Mutating a minibinder against a Halorhodospira polyketide cyclase/dehydrase

Target, polyketide cyclase/dehydrase: MGSTLSPGTGATQGRRCGLIDHGGTVQRPALEVGLDTSAAPQRLWEVLIDTHQWPVWGPSVREVVSADRYIGAGSTGWVVVIGVGVRVGFRITAFEPGRRWCWSVARLPATGHRVDPLPGGGGRVVFELPRWAFAYTPVCRAACRRIVRMAQEE

Starting binder: NILDKVINEIRKIVPDPKDAELMIKMVKGFLAKVEKKAAEAGPTEKAKKEEKKEIAAAGLLAQ

This is the structural model for those sequences.
Amino acid sequence: MGSTLSPGTGATQGRRCGLIDHGGTVQRPALEVGLDTSAAPQRLWEVLIDTHQWPVWGPSVREVVSADRYIGAGSTGWVVVIGVGVRVGFRITAFEPGRRWCWSVARLPATGHRVDPLPGGGGRVVFELPRWAFAYTPVCRAACRRIVRMAQEE
Amino acid sequence: NILDKVINEIRKIVPDPKDAELMIKMVKGFLAKVEKKAAEAGPTEKAKKEEKKEIAAAGLLAQ
């Protein structure tokens, strides 16, 4: 009879995508924008990591170019966003398979993206952003609705 | 005229005018910080100020 050692005990808290890391760092609580669905967590995850789907659910993203259609740790590429005519680089800065990823765009820490499984089945998609970027929450909410719709239609 | 382009696009993707104006205020504040940092870094960084603002706007608007 083996004992089970629970992973995650002592897990680091306070690490957040989207926080600007600079000298004299101020750690602030992240804002979260989420939406629950009966869709499987795996389906939400597949939509989040498929760069071909980013312009479909991301209202501010017009184009993505990457060697990795499905992102992983350290994936890089280029995006074109609304209102800006040049391509800028992105890098995946955190990647937890099936659970969470964060990125930076133009070397600016950007949003985090997470899937939480729900009790009784289904999942929750969550965008993480720094509190100073609270005005971005309507865009994140629209993205959540689109992601859920896409996950339900697979 | 990057700021004007960004303002116009924000108004298209954020239907509620109050939400759009809050987002515009956030972008203006962020770009002002980029300008200040470039000015403090000296004349060569000052010459690249507009390019830095364009790149910073892209990073801020991406998800």

All structures and effects described here come from computation, with none measured by experiment.

1. The starting binder is the first parent, meaning the best design so far. Its Met26 touches target Ala133, Ala135 and Tyr136, Glu54 touches target Val86, and Ala62 meets target Trp103 and Val105. What does Met26→Phe/Glu54→Ile/Ala62→Phe do? Prediction: the mutant scores about level with the parent, which stays. In a shifted pose, Phe62 reaches target Ala110 and Tyr136, while Phe26 and Ile54 make only glancing contact. Gains and losses may cancel.

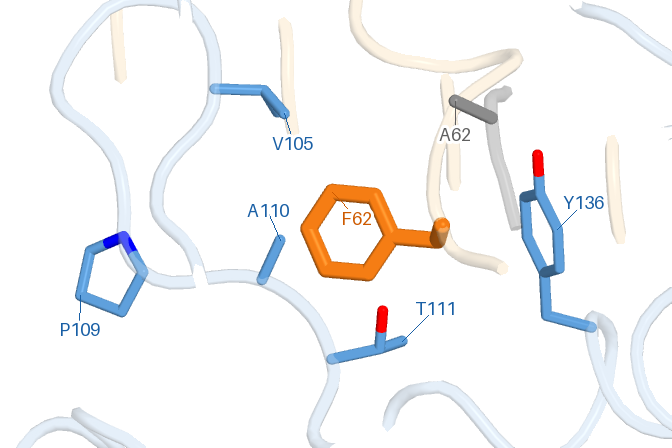
Ala62→Phe near target Ala110 and Tyr136, old binder overlaid on the new pose, with the old side chain gray, the new orange and target residues blue. The close-ups each come from a single predicted structure, whose polar contacts are dashed; the text goes by what most predictions agree on, which may be fewer bonds.

2. Met23, in helix 2, rests on target Tyr136 and Val139, and Ala62, in the terminal loop, on target Trp103 and Val105. How does Met23→Gln/Ala62→Phe fare? Prediction: it scores above the parent and replaces it. The binder shifts, Gln23 keeps Tyr136, and Phe62 lies against target Pro109, Ala110, Trp132 and Tyr136. A large ring plausibly suits this nonpolar patch, though neither mutation is isolated.

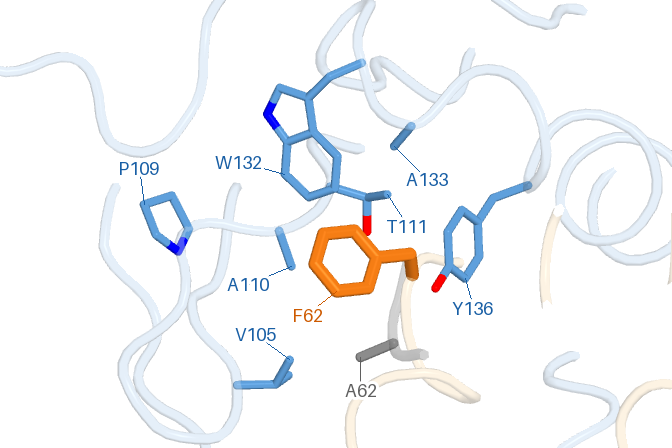
Ala62→Phe among target Pro109, Ala110, Trp132 and Tyr136, old binder overlaid on the new pose.

3. Ile13 in helix 1 contacts target Pro59, Ser60 and Val139, Gln23 contacts target Tyr136, and Leu61 sits among target Val79, Val81, Val88 and Val105. What follows from Ile13→Thr/Gln23→Arg/Leu61→Ile? Prediction: affinity is much lower, and the parent stays. Thr13 has no lasting contact, Arg23 retains Tyr136, and Ile61 trades Val105 for target Ser60 and Val61. Lost nonpolar contact at 13 is one possible cause.

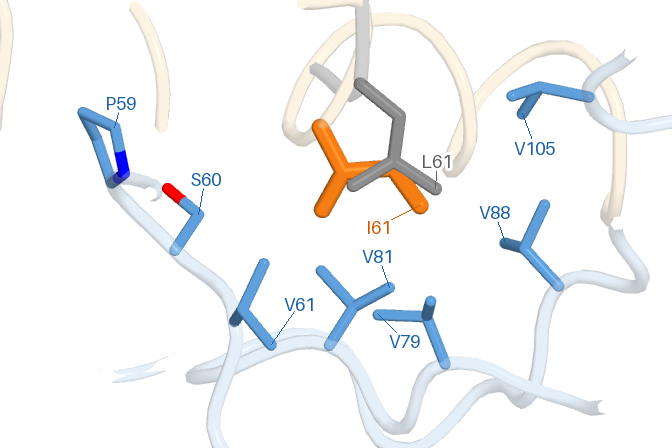
Leu61→Ile beside target Val79, Val81, Val88 and Val105.

4. In helix 3, Glu54 touches target Val88 and Ala106 and hydrogen-bonds to the target Gly89 backbone, while Gly59's backbone bonds to target Tyr136. What about Glu54→Arg/Gly59→Leu? Prediction: the pair stabilizes the complex and is carried forward. The pose moves, Arg54 meets target Leu108, and Leu59 touches target Val81 with its backbone bonded to target Ser60. Leucine may help by adding nonpolar surface and favoring a helix more than glycine does.

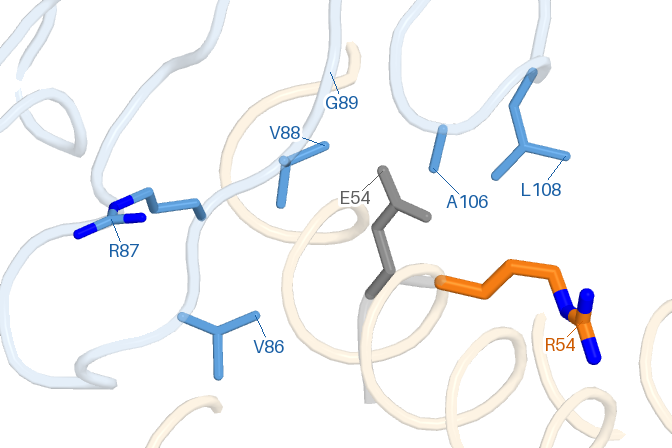
Glu54→Arg near target Val88, Gly89, Ala106 and Leu108.

5. Leu59 has those contacts, and Phe62 is surrounded by target Ala110, Leu129, Pro130, Trp132, Ala133 and Tyr136. How does Leu59→Gly/Phe62→Ala compare? Prediction: it scores far below the parent and is dropped. The binder can no longer be placed reliably. Removing two large nonpolar side chains probably costs too much buried surface.

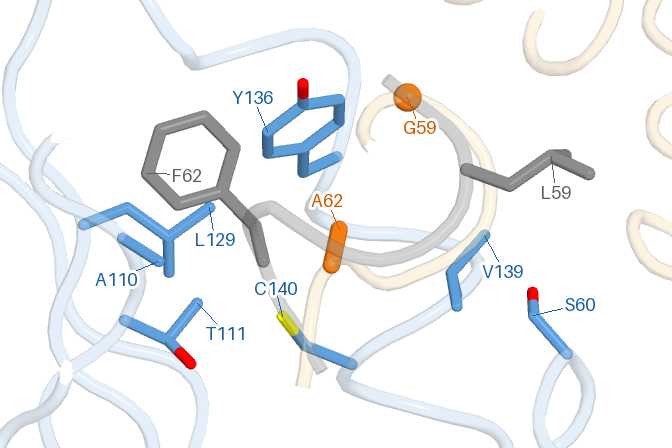
Phe62→Ala and Leu59→Gly with target Ser60, Ala110, Leu129 and Tyr136.

6. Ile13 leans on target Pro59 and Ser60. What is the effect of Ile13→Pro? Prediction: the complex is strongly destabilized, so Ile13 stays. No dependable pose emerges. Proline lacks the backbone NH used in helical hydrogen bonding, so it may distort helix 1 as well as remove isoleucine's contacts.

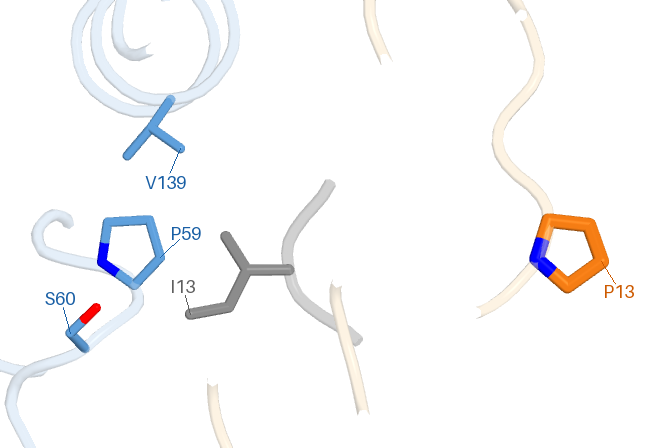
Ile13→Pro by target Pro59, Ser60 and Val139, mutant overlaid on the parent's pose.

7. Met26, in helix 2, lies along the target stretch from Trp132 to Tyr136. What does Met26→Phe do alone? Prediction: affinity is higher, and this becomes the parent. Phe26 concentrates on Trp132 and Tyr136, and the pose adjusts so that binder Ala58 meets target Val105 and Leu59's backbone bonds to Tyr136. A rigid ring likely fits these aromatic neighbors better than flexible methionine, a benefit that other mutations may have masked in mutant 1.

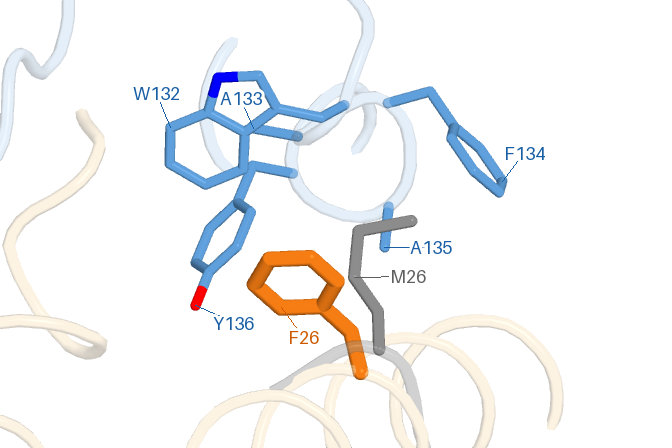
Met26→Phe beside target Trp132, Ala135 and Tyr136.

8. Ile2, at the start of helix 1, touches target Val84, and Arg54 now only grazes target Val88 and Ala106. Where does Ile2→Thr/Arg54→Ile land? Prediction: below the parent, which is kept. Thr2 just brushes Val84, Ile54 remains peripheral, and Phe62 loses target Val105 and Pro109. Weaker nonpolar contact at 2 may contribute, but the mutations cannot be separated.

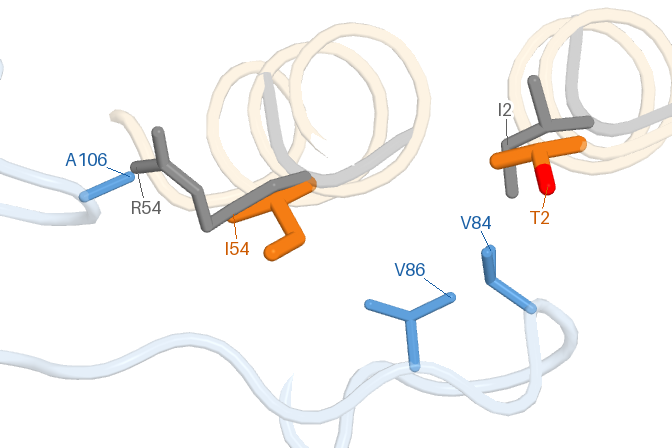
Arg54→Ile and Ile2→Thr with target Val84, Val86 and Ala106.

9. Arg54 again starts at the fringe of target Val88 and Ala106. What happens with Arg54→Asp? Prediction: affinity is far lower, and the mutant is set aside. Asp54 forms a salt bridge with target Arg107, but binder Ala57, Ala58 and Leu59 lose their contacts with target Val86, Val105 and Tyr136, respectively. Aspartate is a poor helix former, and the new ion pair apparently cannot offset the disturbance to helix 3.

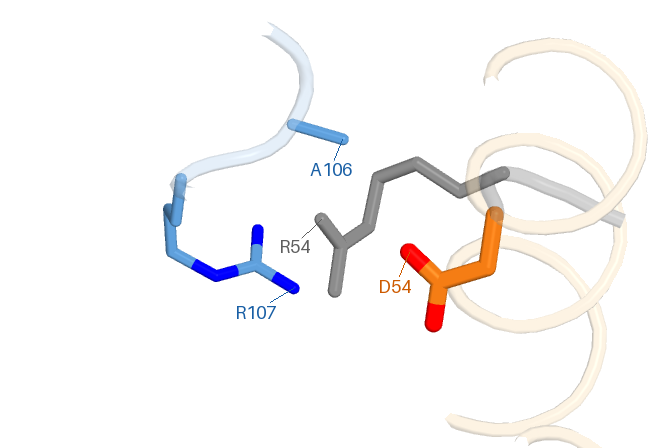
Arg54→Asp near target Ala106 and Arg107.

10. Glu9 in helix 1 touches target Ile82 and Gly83, Leu61 nestles among the target's valines and Trp103, and Phe62 spans a patch including target Leu108, Ala110, Trp132 and Tyr136. How does Glu9→Gln/Leu61→Ala/Phe62→Ala score? Prediction: below the parent, so it goes no further. Gln9 makes only faint contact, Ala61 keeps just target Val81, and Ala62 just Ala110 and Trp132. Methyl groups probably leave both sites underfilled.

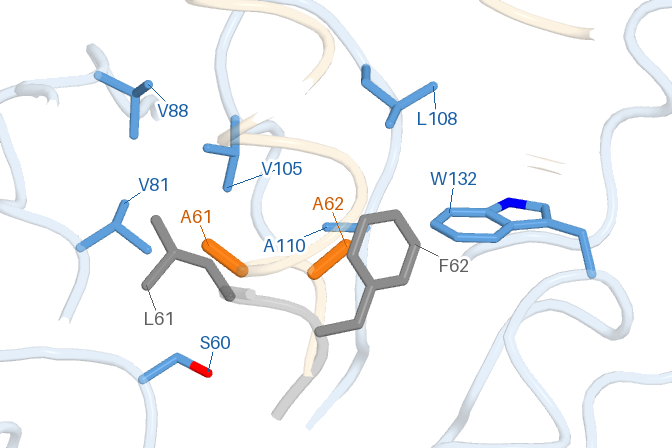
Phe62→Ala and Leu61→Ala among target Val81, Val105, Ala110 and Trp132.

11. Phe26 rests against target Trp132 and Tyr136, while Arg54 skims target Val88 and Ala106. What comes of Phe26→Asn/Arg54→Lys? Prediction: the pair greatly destabilizes the complex and is discarded. Asn26 hydrogen-bonds to the Trp132 backbone, and Lys54 reaches target Leu108. The hydrogen bond seems a poor trade for aromatic packing, although lysine may share responsibility.

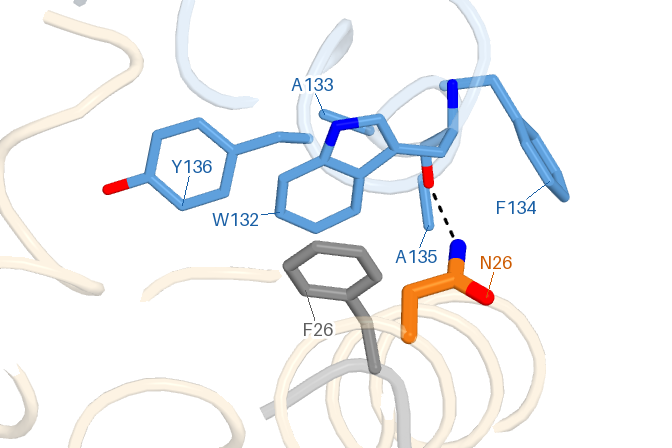
Phe26→Asn beside target Trp132, Ala135 and Tyr136.

12. Phe62 contacts target Val105, Leu108, Pro109, Ala110, Trp132 and Tyr136. What does Phe62→Lys do? Prediction: the mutant scores far below the parent, and Phe62 remains. Its position on the target becomes uncertain. Burying a charge in such a nonpolar site is likely to be costly.

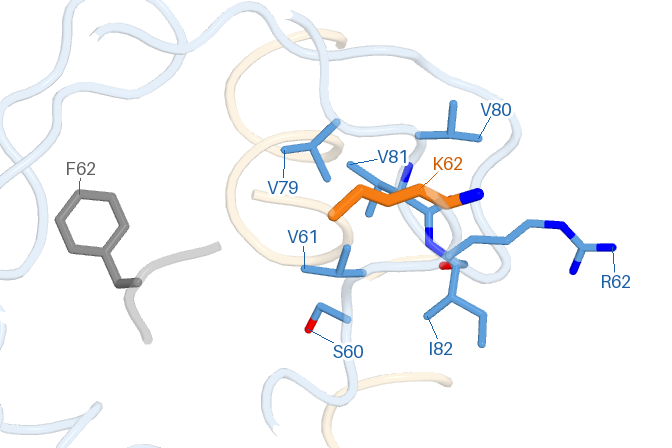
Phe62→Lys with target Ser60, Val61, Val79 and Val81, mutant overlaid on the parent's pose.

13. Leu22, in helix 2, covers target Phe134 and Ala135. How does Leu22→Ser compare? Prediction: affinity is much lower, so leucine is retained. Ser22 loses Phe134 and scarcely reaches Ala135. Serine is presumably too short and polar to shield this face of the target helix.

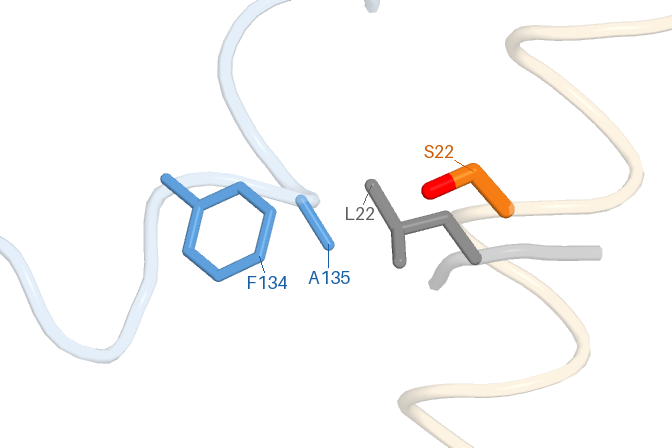
Leu22→Ser next to target Phe134 and Ala135.

14. Ile55, in helix 3, makes only light contact with target Leu108. What is the result of Ile55→Trp? Prediction: the complex is markedly destabilized, and the parent stands. Trp55 finds no consistent partner, and the binder shifts, with Gln23 leaving target Tyr136 and Lys5 leaving target Val84. The bulky ring may upset the binder's own packing.

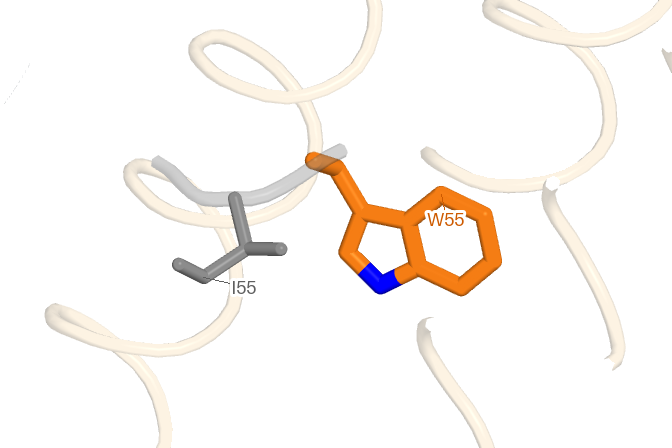
Ile55→Trp, old binder overlaid on the new pose, with no target residue near enough to draw.

15. Arg54 borders target Val88 and Ala106, and Phe62 fills the patch between target Val105 and Trp132. What about Arg54→Leu/Phe62→Leu? Prediction: it scores well below the parent and is not kept. Leu54 settles on Ala106. Leu62 holds target Ala110, Trp132 and Tyr136 but misses Val105, Leu108 and Pro109. Nonpolar character alone may be insufficient at 62, though this change is not isolated.

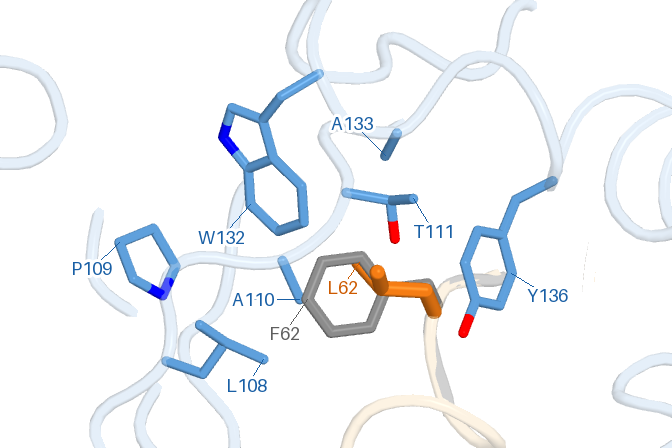
Phe62→Leu among target Leu108, Pro109, Ala110, Trp132 and Tyr136.

16. In helix 2, Gln23 touches target Tyr136, and Phe30 touches target Leu108 and Trp132. How does Gln23→Glu/Phe30→Tyr fare? Prediction: affinity is far lower, leaving the parent in place. Glu23 keeps Tyr136, Tyr30 loses Trp132, and Phe62 slips from target Val105 and Pro109. Either the added charge or the hydroxyl could be unwelcome beside this nonpolar surface.

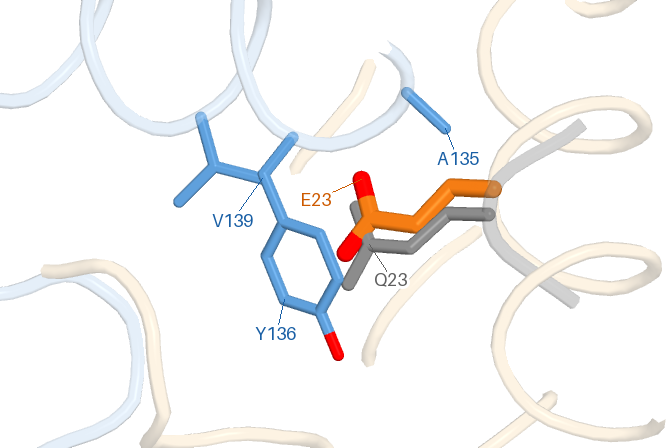
Gln23→Glu near target Ala135, Tyr136 and Val139.

17. Glu9 lies on target Ile82 and Gly83, Lys48 in helix 3 has no regular target partner, and Arg54 grazes target Val88 and Ala106. What does Glu9→Val/Lys48→Arg/Arg54→Ile do? Prediction: the mutant scores above the parent and takes its place. Val9 keeps the same neighbors, Arg48 stays clear of the target, Ile54 touches it lightly, and binder Lys53 gains target Val86. Valine may suit the nonpolar loop better than glutamate. Ile54 brought no net gain in mutants 1 and 8, but no single mutation can be credited.

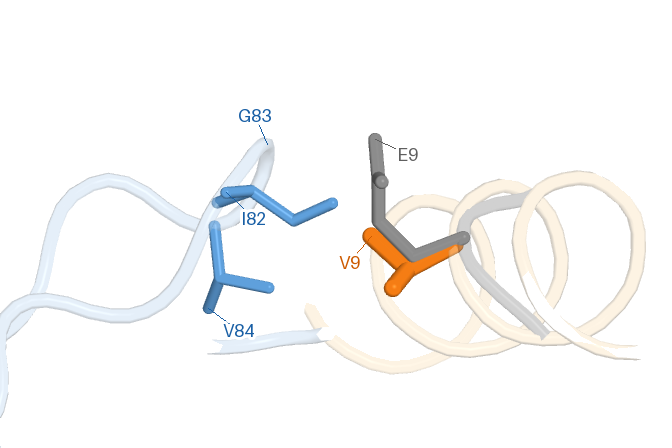
Glu9→Val against target Ile82, Gly83 and Val84.

18. Lys25 in helix 2 makes no sustained target contact, while its neighbor Phe26 sits on target Trp132 and Tyr136. What follows from Lys25→Ser/Phe26→His? Prediction: the complex is strongly destabilized, and the parent is retained. Ser25 remains unengaged. His26 touches Trp132, Ala135 and Tyr136 and bonds to the Trp132 backbone, but the pose shifts and binder Ala58 loses target Val105. As with asparagine, polarity at 26 may be unfavorable, and serine could also weaken the helix.

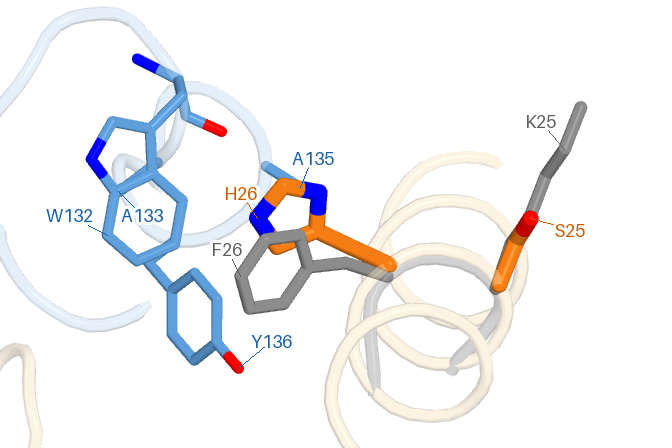
Phe26→His and Lys25→Ser with target Trp132, Ala135 and Tyr136.

19. Ile2 now only brushes target Val84, and Ala32 and Glu40 in helix 2 have no persistent target contact. Where does Ile2→Thr/Ala32→Lys/Glu40→Ala land? Prediction: far below the parent, which stays. Contacts at these positions hardly change, yet the pose shifts, parting binder Lys53 from target Val86 and Ala58 from target Val105. The mutated residues' contacts do not explain the result.

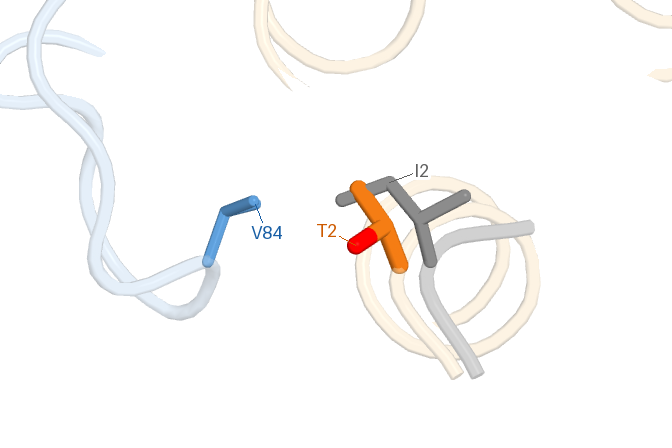
Ile2→Thr beside target Val84.

The best design is mutant 17, which scores far above the start and has a confidently predicted interface. It carries Glu9→Val/Met23→Gln/Met26→Phe/Lys48→Arg/Glu54→Ile/Gly59→Leu/Ala62→Phe.

Final binder: NILDKVINVIRKIVPDPKDAELQIKFVKGFLAKVEKKAAEAGPTEKARKEEKKIIAAALLLFQ

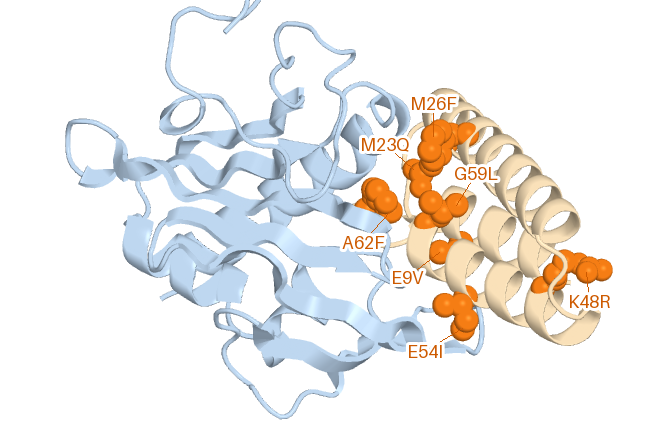
The final complex, target pale blue and binder pale orange, with side chains that differ from the start as orange spheres.

The predictions favor a largely nonpolar interface centered on the binder's tail and helix 2. In the tail, they favor phenylalanine at 62 against target Leu108, Pro109, Ala110, Trp132 and Tyr136, and leucine at 61 among the target's valines. The backbones of binder Leu59, Leu60 and Gln63 add hydrogen bonds to target Tyr136, Ser60, Thr111 and His113. In helix 2, they favor phenylalanine at 26 beside target Trp132 and Tyr136, and leucine at 22 over target Ala135. Neutral Gln23, Phe30 and the nonpolar Val9 and Ile13 complete the preferred face, though most of the evidence for these comes from combined mutations.

The predictions argue against small or charged residues at 62, polar ones at 22 or 26, proline at 13, aspartate at 54 and tryptophan at 55. On this target, a new hydrogen bond or salt bridge is not expected to make up for lost nonpolar packing.